Engineer: The target is the chaperone modulator CbpM from Gammaproteobacteria: MADEFEVTFTVTEFCRYVGISHDELQEIVGLGVVEPKKTQTTEWCFDHEALCVVRRATQLHRELDLDWSGIAVALTLMGNIEQLRDENQRLRRQLRRFLTDRPAS

The starting nanobody, numbered sequentially, is: QVQLQESGGGLVQAGSSLRLACAATGSISRLIDMGWYRQAPGKQRGMVAIINEDGIAAYADSVKGRFTISRDNAKNTVYLQMNSLKPEDTATYYCHAAIYDDYGNLVGDYDYWGQGTQVTVSS

The two are predicted to dock like this:
């Protein structure tokens, strides 16, 4: 059965929905905010994850009045914080299990 | 508190129509994006249709021409009109929304989900 996650957005459709120009999309991609997929013809296409990321970026761009470079840094730092928080929680659970599993001396 | 309440699911025959509704209730200052995703057993959740605050919609290829998404901003409600239903449309349909509450907080970090409503299409 065909993959239900496949959202086939051309560059034009994607830009229309998210409300940005082609130049803005190229800037956002060049800054690493989103990584488009390529067809066999090397044209960009976008899935639902890319859509969510870019819509989040465009809303922050409107609300924080930052340029795209500022938005890209903010999103990267937010992602790093989340990853470090998750790893910290995982390590704390491992340490807690280690301390509770040790035999009493 | 913000809640998404789906309704309109059910069991129907192939070729029939259904209309799903999702009402956002609670302390809501602004609805940005709303949409419908679906998940069949053993499959990943996939986009069906989405609509932004300006009324621009996007659809999965599998539903183009059969499904229509619309929103009523006065009621904070999104609708999915599903025509010419097929057995492969059988899934749990989840409401999705990006919402600011009355305190200006972004509920669910741009990705807030309802509980889902079952749509079953028999041949």
């Amino acid at each position: 059965m065909a993959d239900e996650f496949e959202v086939t957005f051309t560059v034009t459709e994607f830009c229309r929905y998210v409300g940005i120009s082609h130049d803005e999309l190229q800037e956002i991609v060049g800054l690493g905010v989103v990584e488009p997929k390529k067809t066999q013809t090397t044209e960009w296409c976008f899935d639902h994850e890319a859509l969510c990321v870019v819509r989040r970026a465009t809303q922050l761009h409107r609300e924080l009045d930052l340029d795209w470079s500022g938005i890209a840094v903010a999103l990267t730092l937010m992602g790093n914080i989340e990853q470090l928080r998750d790893e910290n929680q995982r390590l704390r659970r491992q340490l807690r299990r280690f301390l509770t599993d040790r035999p009493a001396s | 508190q913000v809640q998404l309440q789906e309704s309109g699911g059910g069991l129907v025959q192939a070729g029939s129509s259904l209309r799903l509704a999702c009402a956002a209730t609670g302390s809501i200052s602004r609805l940005i994006d709303m949409g419908w995703y679906r998940q069949a057993p053993g499959k990943q959740r996939g986009m069906v249709a989405i609509i932004n605050e300006d009324g621009i919609a996007a659809y999965a290829d599998s539903v183009k021409g059969r499904f229509t998404i619309s929103r009523d901003n006065a009621k904070n409600t999104v609708y999915l009109q599903m025509n010419s239903l097929k057995p492969e449309d059988t899934a749990t349909y989840y409401c999705h929304a990006a919402i600011y509450d009355d305190y200006g907080n972004l509920v669910g970090d741009y990705d807030y989900w309802g509980q889902g409503t079952q749509v079953t299409v028999s041949s």

Analyst: All structures and outcomes here are computed rather than measured.

Engineer: Does a design with D33W, A58V and D109W outperform the starting nanobody?

Analyst: No, it is predicted to do far worse. D33 in CDR1 and D109 in CDR3 originally form salt bridges with target R55 and R56, while A58 in CDR2 meets target F9 and Y17. Tryptophan cannot supply those charges, but the variant's placement is too uncertain to confirm a cause.

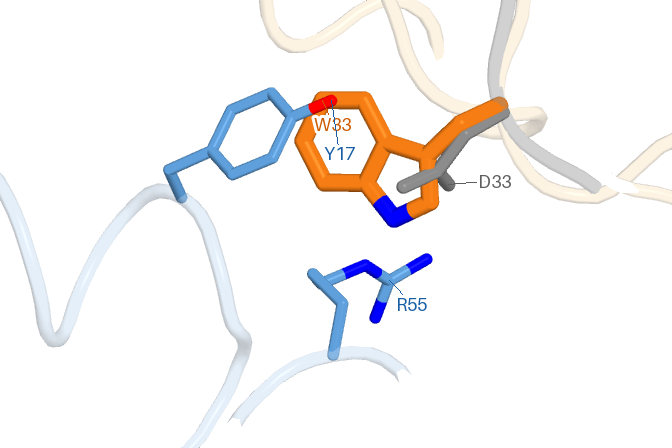
D33W overlaid on the starting pose near Y17 and R55, with old side chains gray, new ones orange and target residues blue. The close-ups each come from a single predicted structure, whose polar contacts are dashed; some don't hold up in repeat predictions, and the text doesn't count them.

Engineer: Should I32M, D33Y and D109E be avoided?

Analyst: Together, yes: predicted binding drops sharply, and no reliable pose emerges. Binder I32 only grazes target R55, and glutamate preserves the charge at 109, so I suspect the loss of D33's salt bridge.

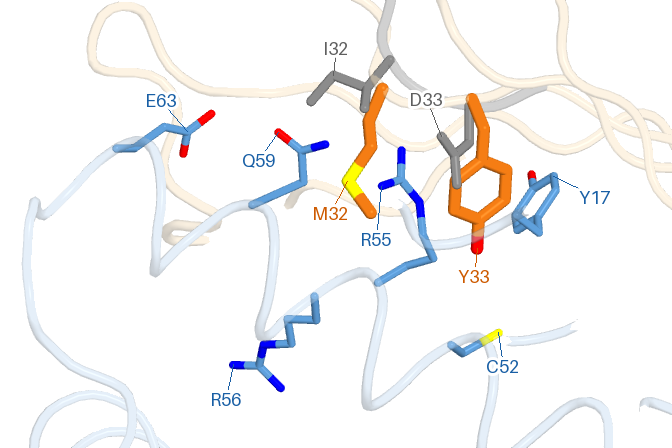
D33Y and I32M overlaid on the starting pose near target Y17, R55 and Q59.

Engineer: Would A58L and V107G hurt binding?

Analyst: No, they should help, and this becomes the working design. Leucine keeps target F9 and Y17 and also reaches E13 and L51, plausibly filling a largely hydrophobic patch. In CDR3, V107 had no stable contact, while glycine brushes target M78 and R85. The pose also moves, bringing framework M47 against target H48, so neither substitution gets sole credit.

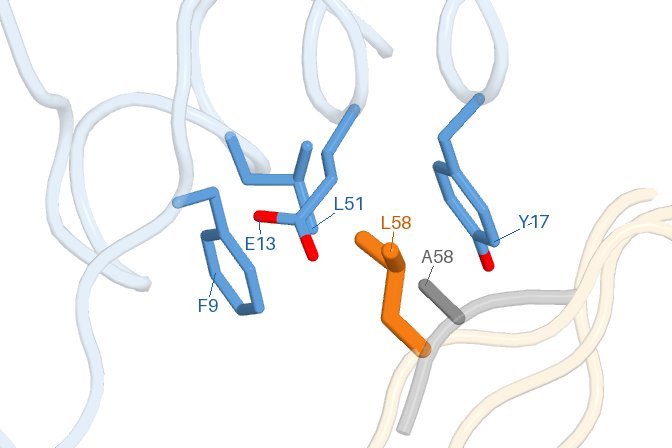
A58L among target F9, E13, Y17 and L51.

Engineer: Does adding I32N and D109L outperform that?

Analyst: Yes, the prediction improves, making this the working design. Position 32 trades packing against target Q59 for a light touch on R62. D109, by now only grazing target R56, becomes a leucine grazing Q59. These faint contacts don't explain the gain.

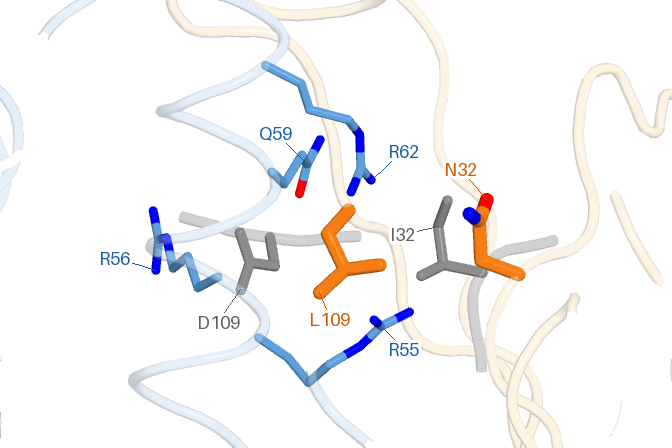
I32N and D109L near target R55, R56, Q59 and R62.

Engineer: Should D33E, Y100V and L106I be avoided?

Analyst: Not necessarily; they are predicted to be neutral, so the working design stays. E33 retains aspartate's salt bridge to target R55 and hydrogen bond to Y17, though not its packing against Y17. In CDR3, V100 and I106 still meet target Q59 and L64, respectively. The shifted pose adds contacts without a net benefit.

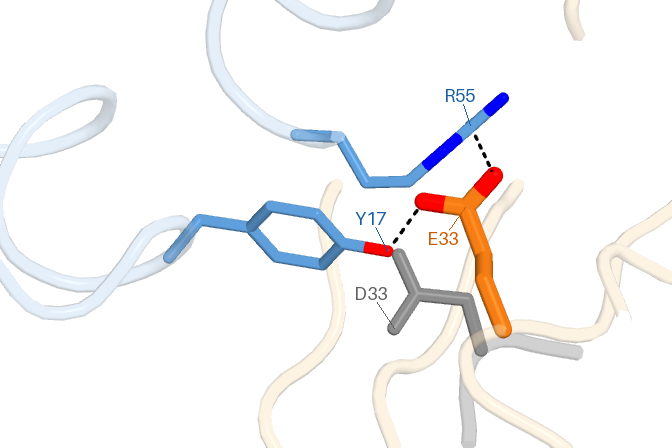
D33E beside target Y17 and R55.

Engineer: Would D33E with I99V hurt?

Analyst: Yes, it's predicted to hurt. This time E33 gains a hydrogen bond to target H48 but loses R55, and framework Y37 and M47 stop packing against H48. Neither residue at CDR3 position 99 makes a lasting contact, so the longer acid may be unsettling the fit.

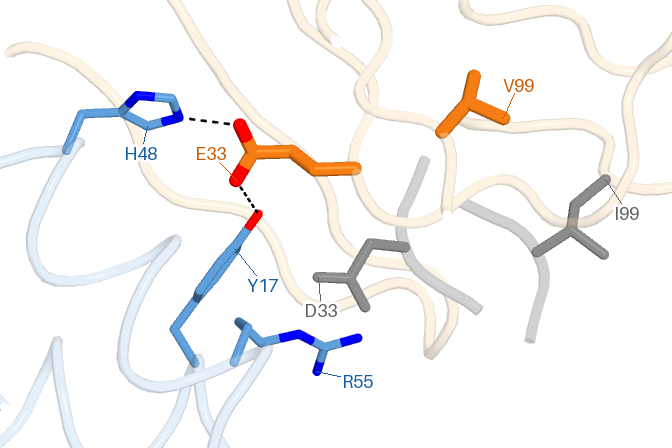
D33E and I99V, with target Y17, H48 and R55.

Engineer: Do I50L, N52D and L109F outperform the working design?

Analyst: No, the prediction is far worse, with no dependable pose. In CDR2, I50 and N52 both rest against target Y17, and N52 hydrogen-bonds to its backbone. Aspartate lacks asparagine's side-chain donor, which could break that bond, though the other substitutions may contribute.

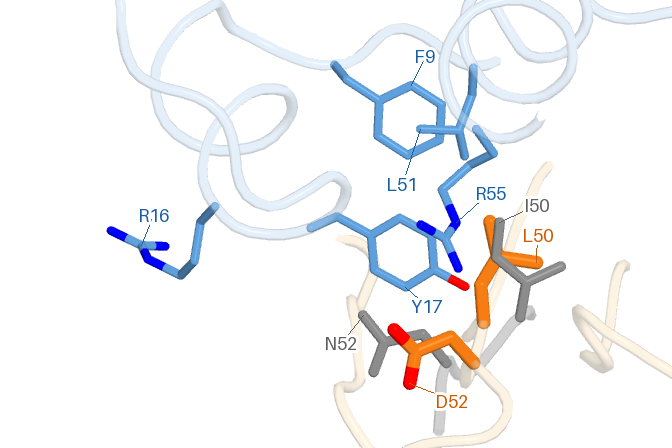
N52D and I50L overlaid near target R16, Y17 and R55.

Engineer: Should I56L, L58I and Y100D be avoided?

Analyst: As a set, yes; predicted binding drops. CDR2 position 56 keeps target R16 but loses Y17, and 58 loses E13 and L51, suggesting that branching matters even between isomers. D100 hydrogen-bonds to target Q59 but sits near the negative E63, which may repel it.

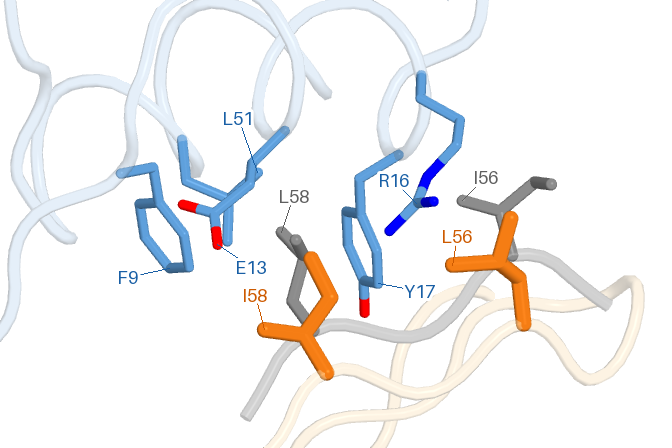
L58I and I56L beside target F9, E13, R16, Y17 and L51.

Engineer: Would D33E with G108L hurt?

Analyst: Yes, it's expected to. In CDR3, leucine reaches target M78 where glycine had no stable partner, and E33 keeps the R55 salt bridge. But the pose shifts and binder Y37 and M47 again lose their packing against target H48, which may outweigh the addition.

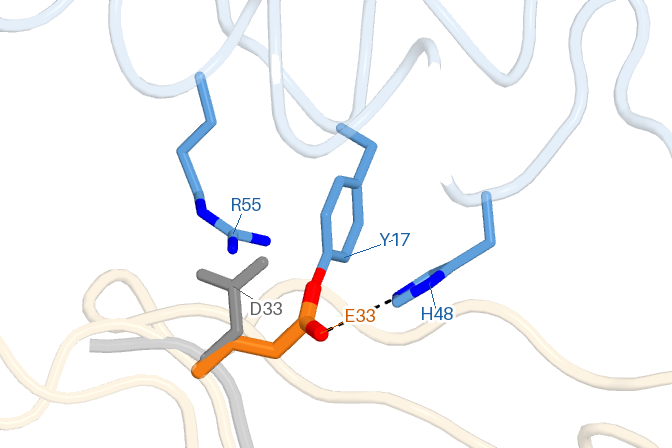
D33E near target Y17, H48 and R55, with the old binder overlaid on the new pose.

Engineer: Does D33E with G107L outperform the working design?

Analyst: No, it is predicted to underperform. L107 gains target M78 and E33 holds R55, but E33 no longer packs against Y17, and the pose moves. The longer acid or lost glycine flexibility could be responsible.

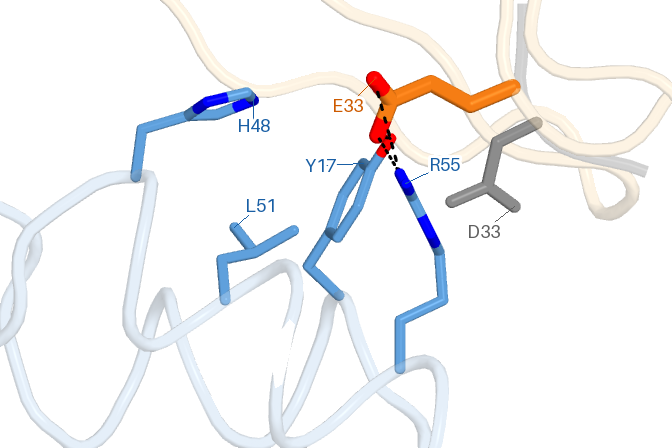
D33E among target Y17, H48, L51 and R55.

Engineer: Should Y100V, D101E and G108L be avoided?

Analyst: No, they boost predicted binding and give the new working design. V100 keeps target Q59, CDR3 position 101 still has no stable contact, and L108 adds hydrophobic contact with target M78. Binder G107 gains backbone hydrogen bonds to target Q59 and E63, and L109 settles against R55, although L58 loses target L51. CDR3 seems better seated. G108L lost when paired with D33E, so its companions matter.

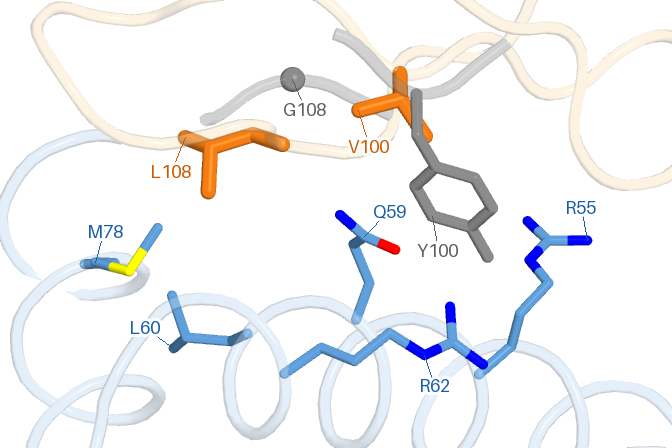
Y100V and G108L near target R55, Q59 and M78.

Engineer: Would I56Q and L109Y hurt?

Analyst: Yes, they're predicted to. Q56 keeps target R16 and Y17, but Y109 loses R55. Binder L106 also leaves target L64, and G107 loses its bond to Q59. The ring may displace CDR3, and new salt bridges elsewhere don't compensate.

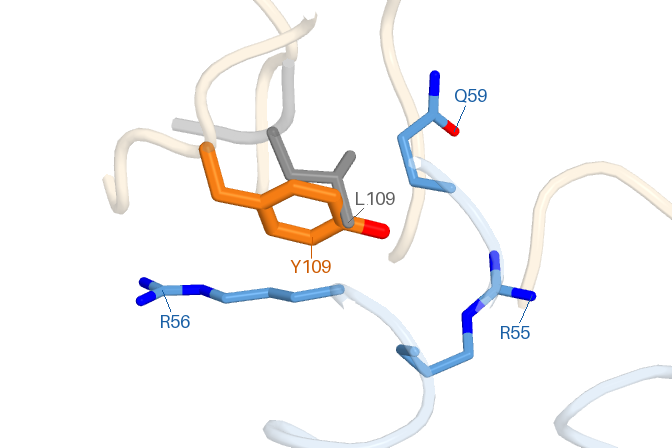
L109Y beside target R55, R56 and Q59.

Engineer: Do I50L, I56R and Y103F outperform the working design?

Analyst: No, they are predicted to fall far behind. R56 on the binder loses target Y17 and puts positive charge beside target R16, so repulsion is a likely cause. L50 still meets Y17, while CDR3 position 103 loses only a glancing contact with target R85.

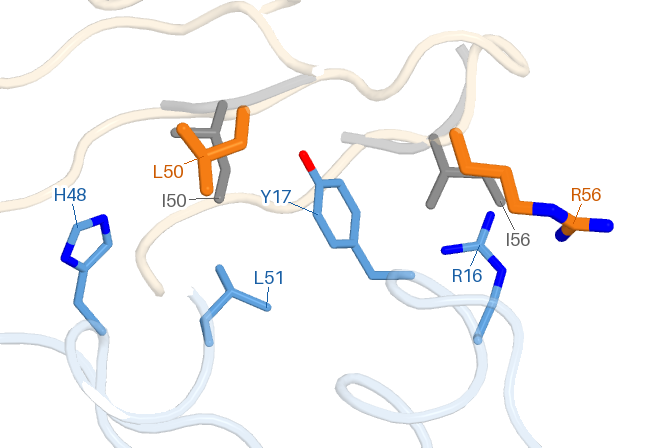
I56R and I50L near target R16 and Y17.

Engineer: Should R30N and N105G be avoided?

Analyst: Not necessarily; the prediction is about level, and the working design stays. R30N removes a CDR1 positive charge near target R62 but forms no stable contact. CDR3 position 105 skims target E63 either way. Both positions look peripheral.

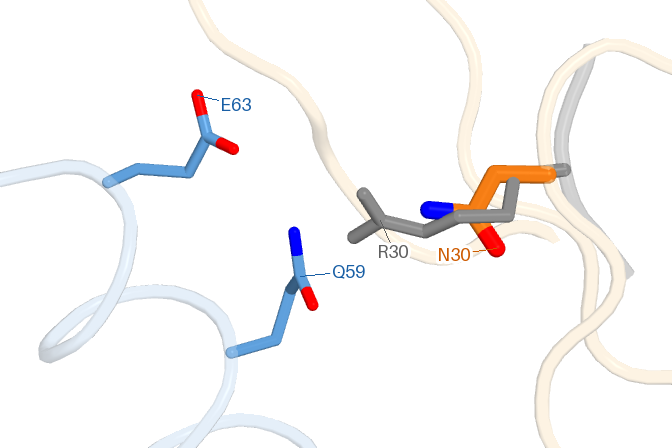
R30N near target Q59 and E63.

Engineer: Would D33L and G107I hurt?

Analyst: Yes, badly, according to the prediction, which cannot place the binder reliably. Leucine cannot reproduce D33's bonds to target R55 and Y17. Isoleucine may also restrict the backbone that G107 presents to target Q59 and E63.

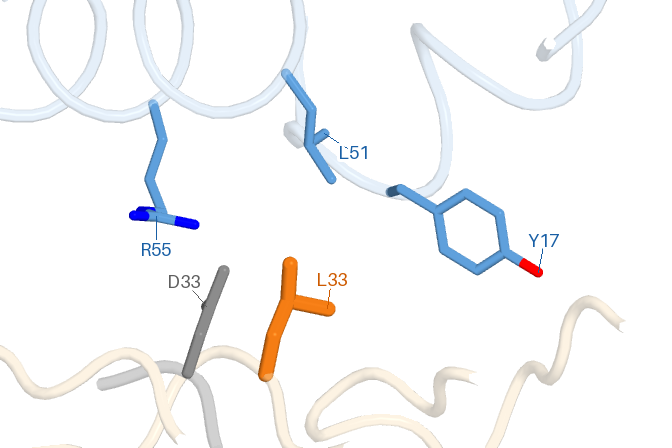
D33L overlaid on the working pose near target Y17, L51 and R55.

Engineer: Do I50T, L58I and L109F outperform the working design?

Analyst: No, they are predicted to underperform. T50 adds a hydrogen bond to target Y17, and I58 adds L51. But F109 trades target R55 for L60, G107 loses its bond to Q59, and binder D111 loses its salt bridge with target R56. As with tyrosine, a ring at 109 may disturb CDR3.

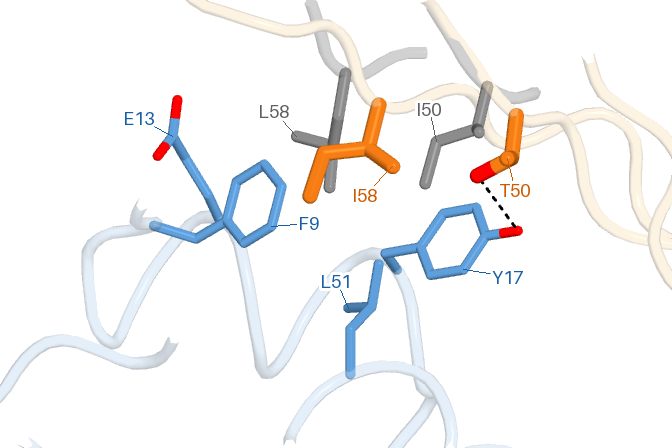
L58I and I50T among target F9, E13, Y17 and L51.

Engineer: Which design is best overall?

Analyst: The one carrying I32N, A58L, Y100V, D101E, V107G, G108L and D109L. It is predicted to bind far better than the start, with moderate confidence in its interface: QVQLQESGGGLVQAGSSLRLACAATGSISRLNDMGWYRQAPGKQRGMVAIINEDGIALYADSVKGRFTISRDNAKNTVYLQMNSLKPEDTATYYCHAAIVEDYGNLGLLYDYWGQGTQVTVSS

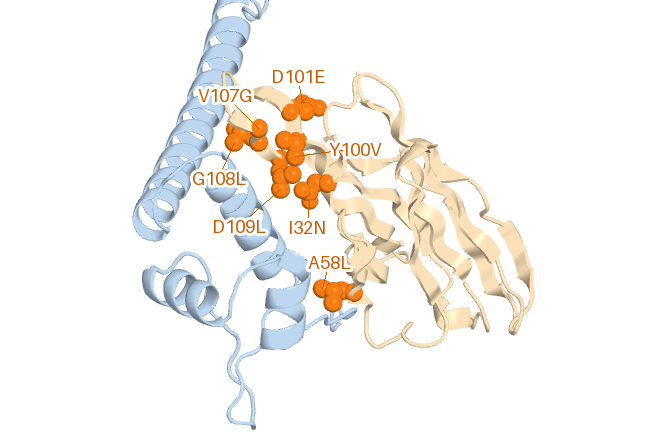
The final complex, target pale blue and binder pale orange, with substituted side chains as orange spheres.

Engineer: What does this target want from a binder?

Analyst: The predictions favor aspartate at binder position 33, linking target R55 and Y17. They favor aliphatic I50, I56 and L58 around Y17, with N52 bonding to its backbone, and framework Y37 and M47 against target H48. In CDR3, they favor glycine at 107, backbone-bonded to target Q59 and E63; leucines at 106, 108 and 109 against L64, M78 and the R55–Q59 stretch; and acidic D111 facing R55 and R56.

They disfavor designs with an uncharged residue at 33, arginine at 56, larger replacements for G107 or rings at 109, and glutamate at 33 is at best neutral. Since every substitution came with others, these individual preferences remain inferences.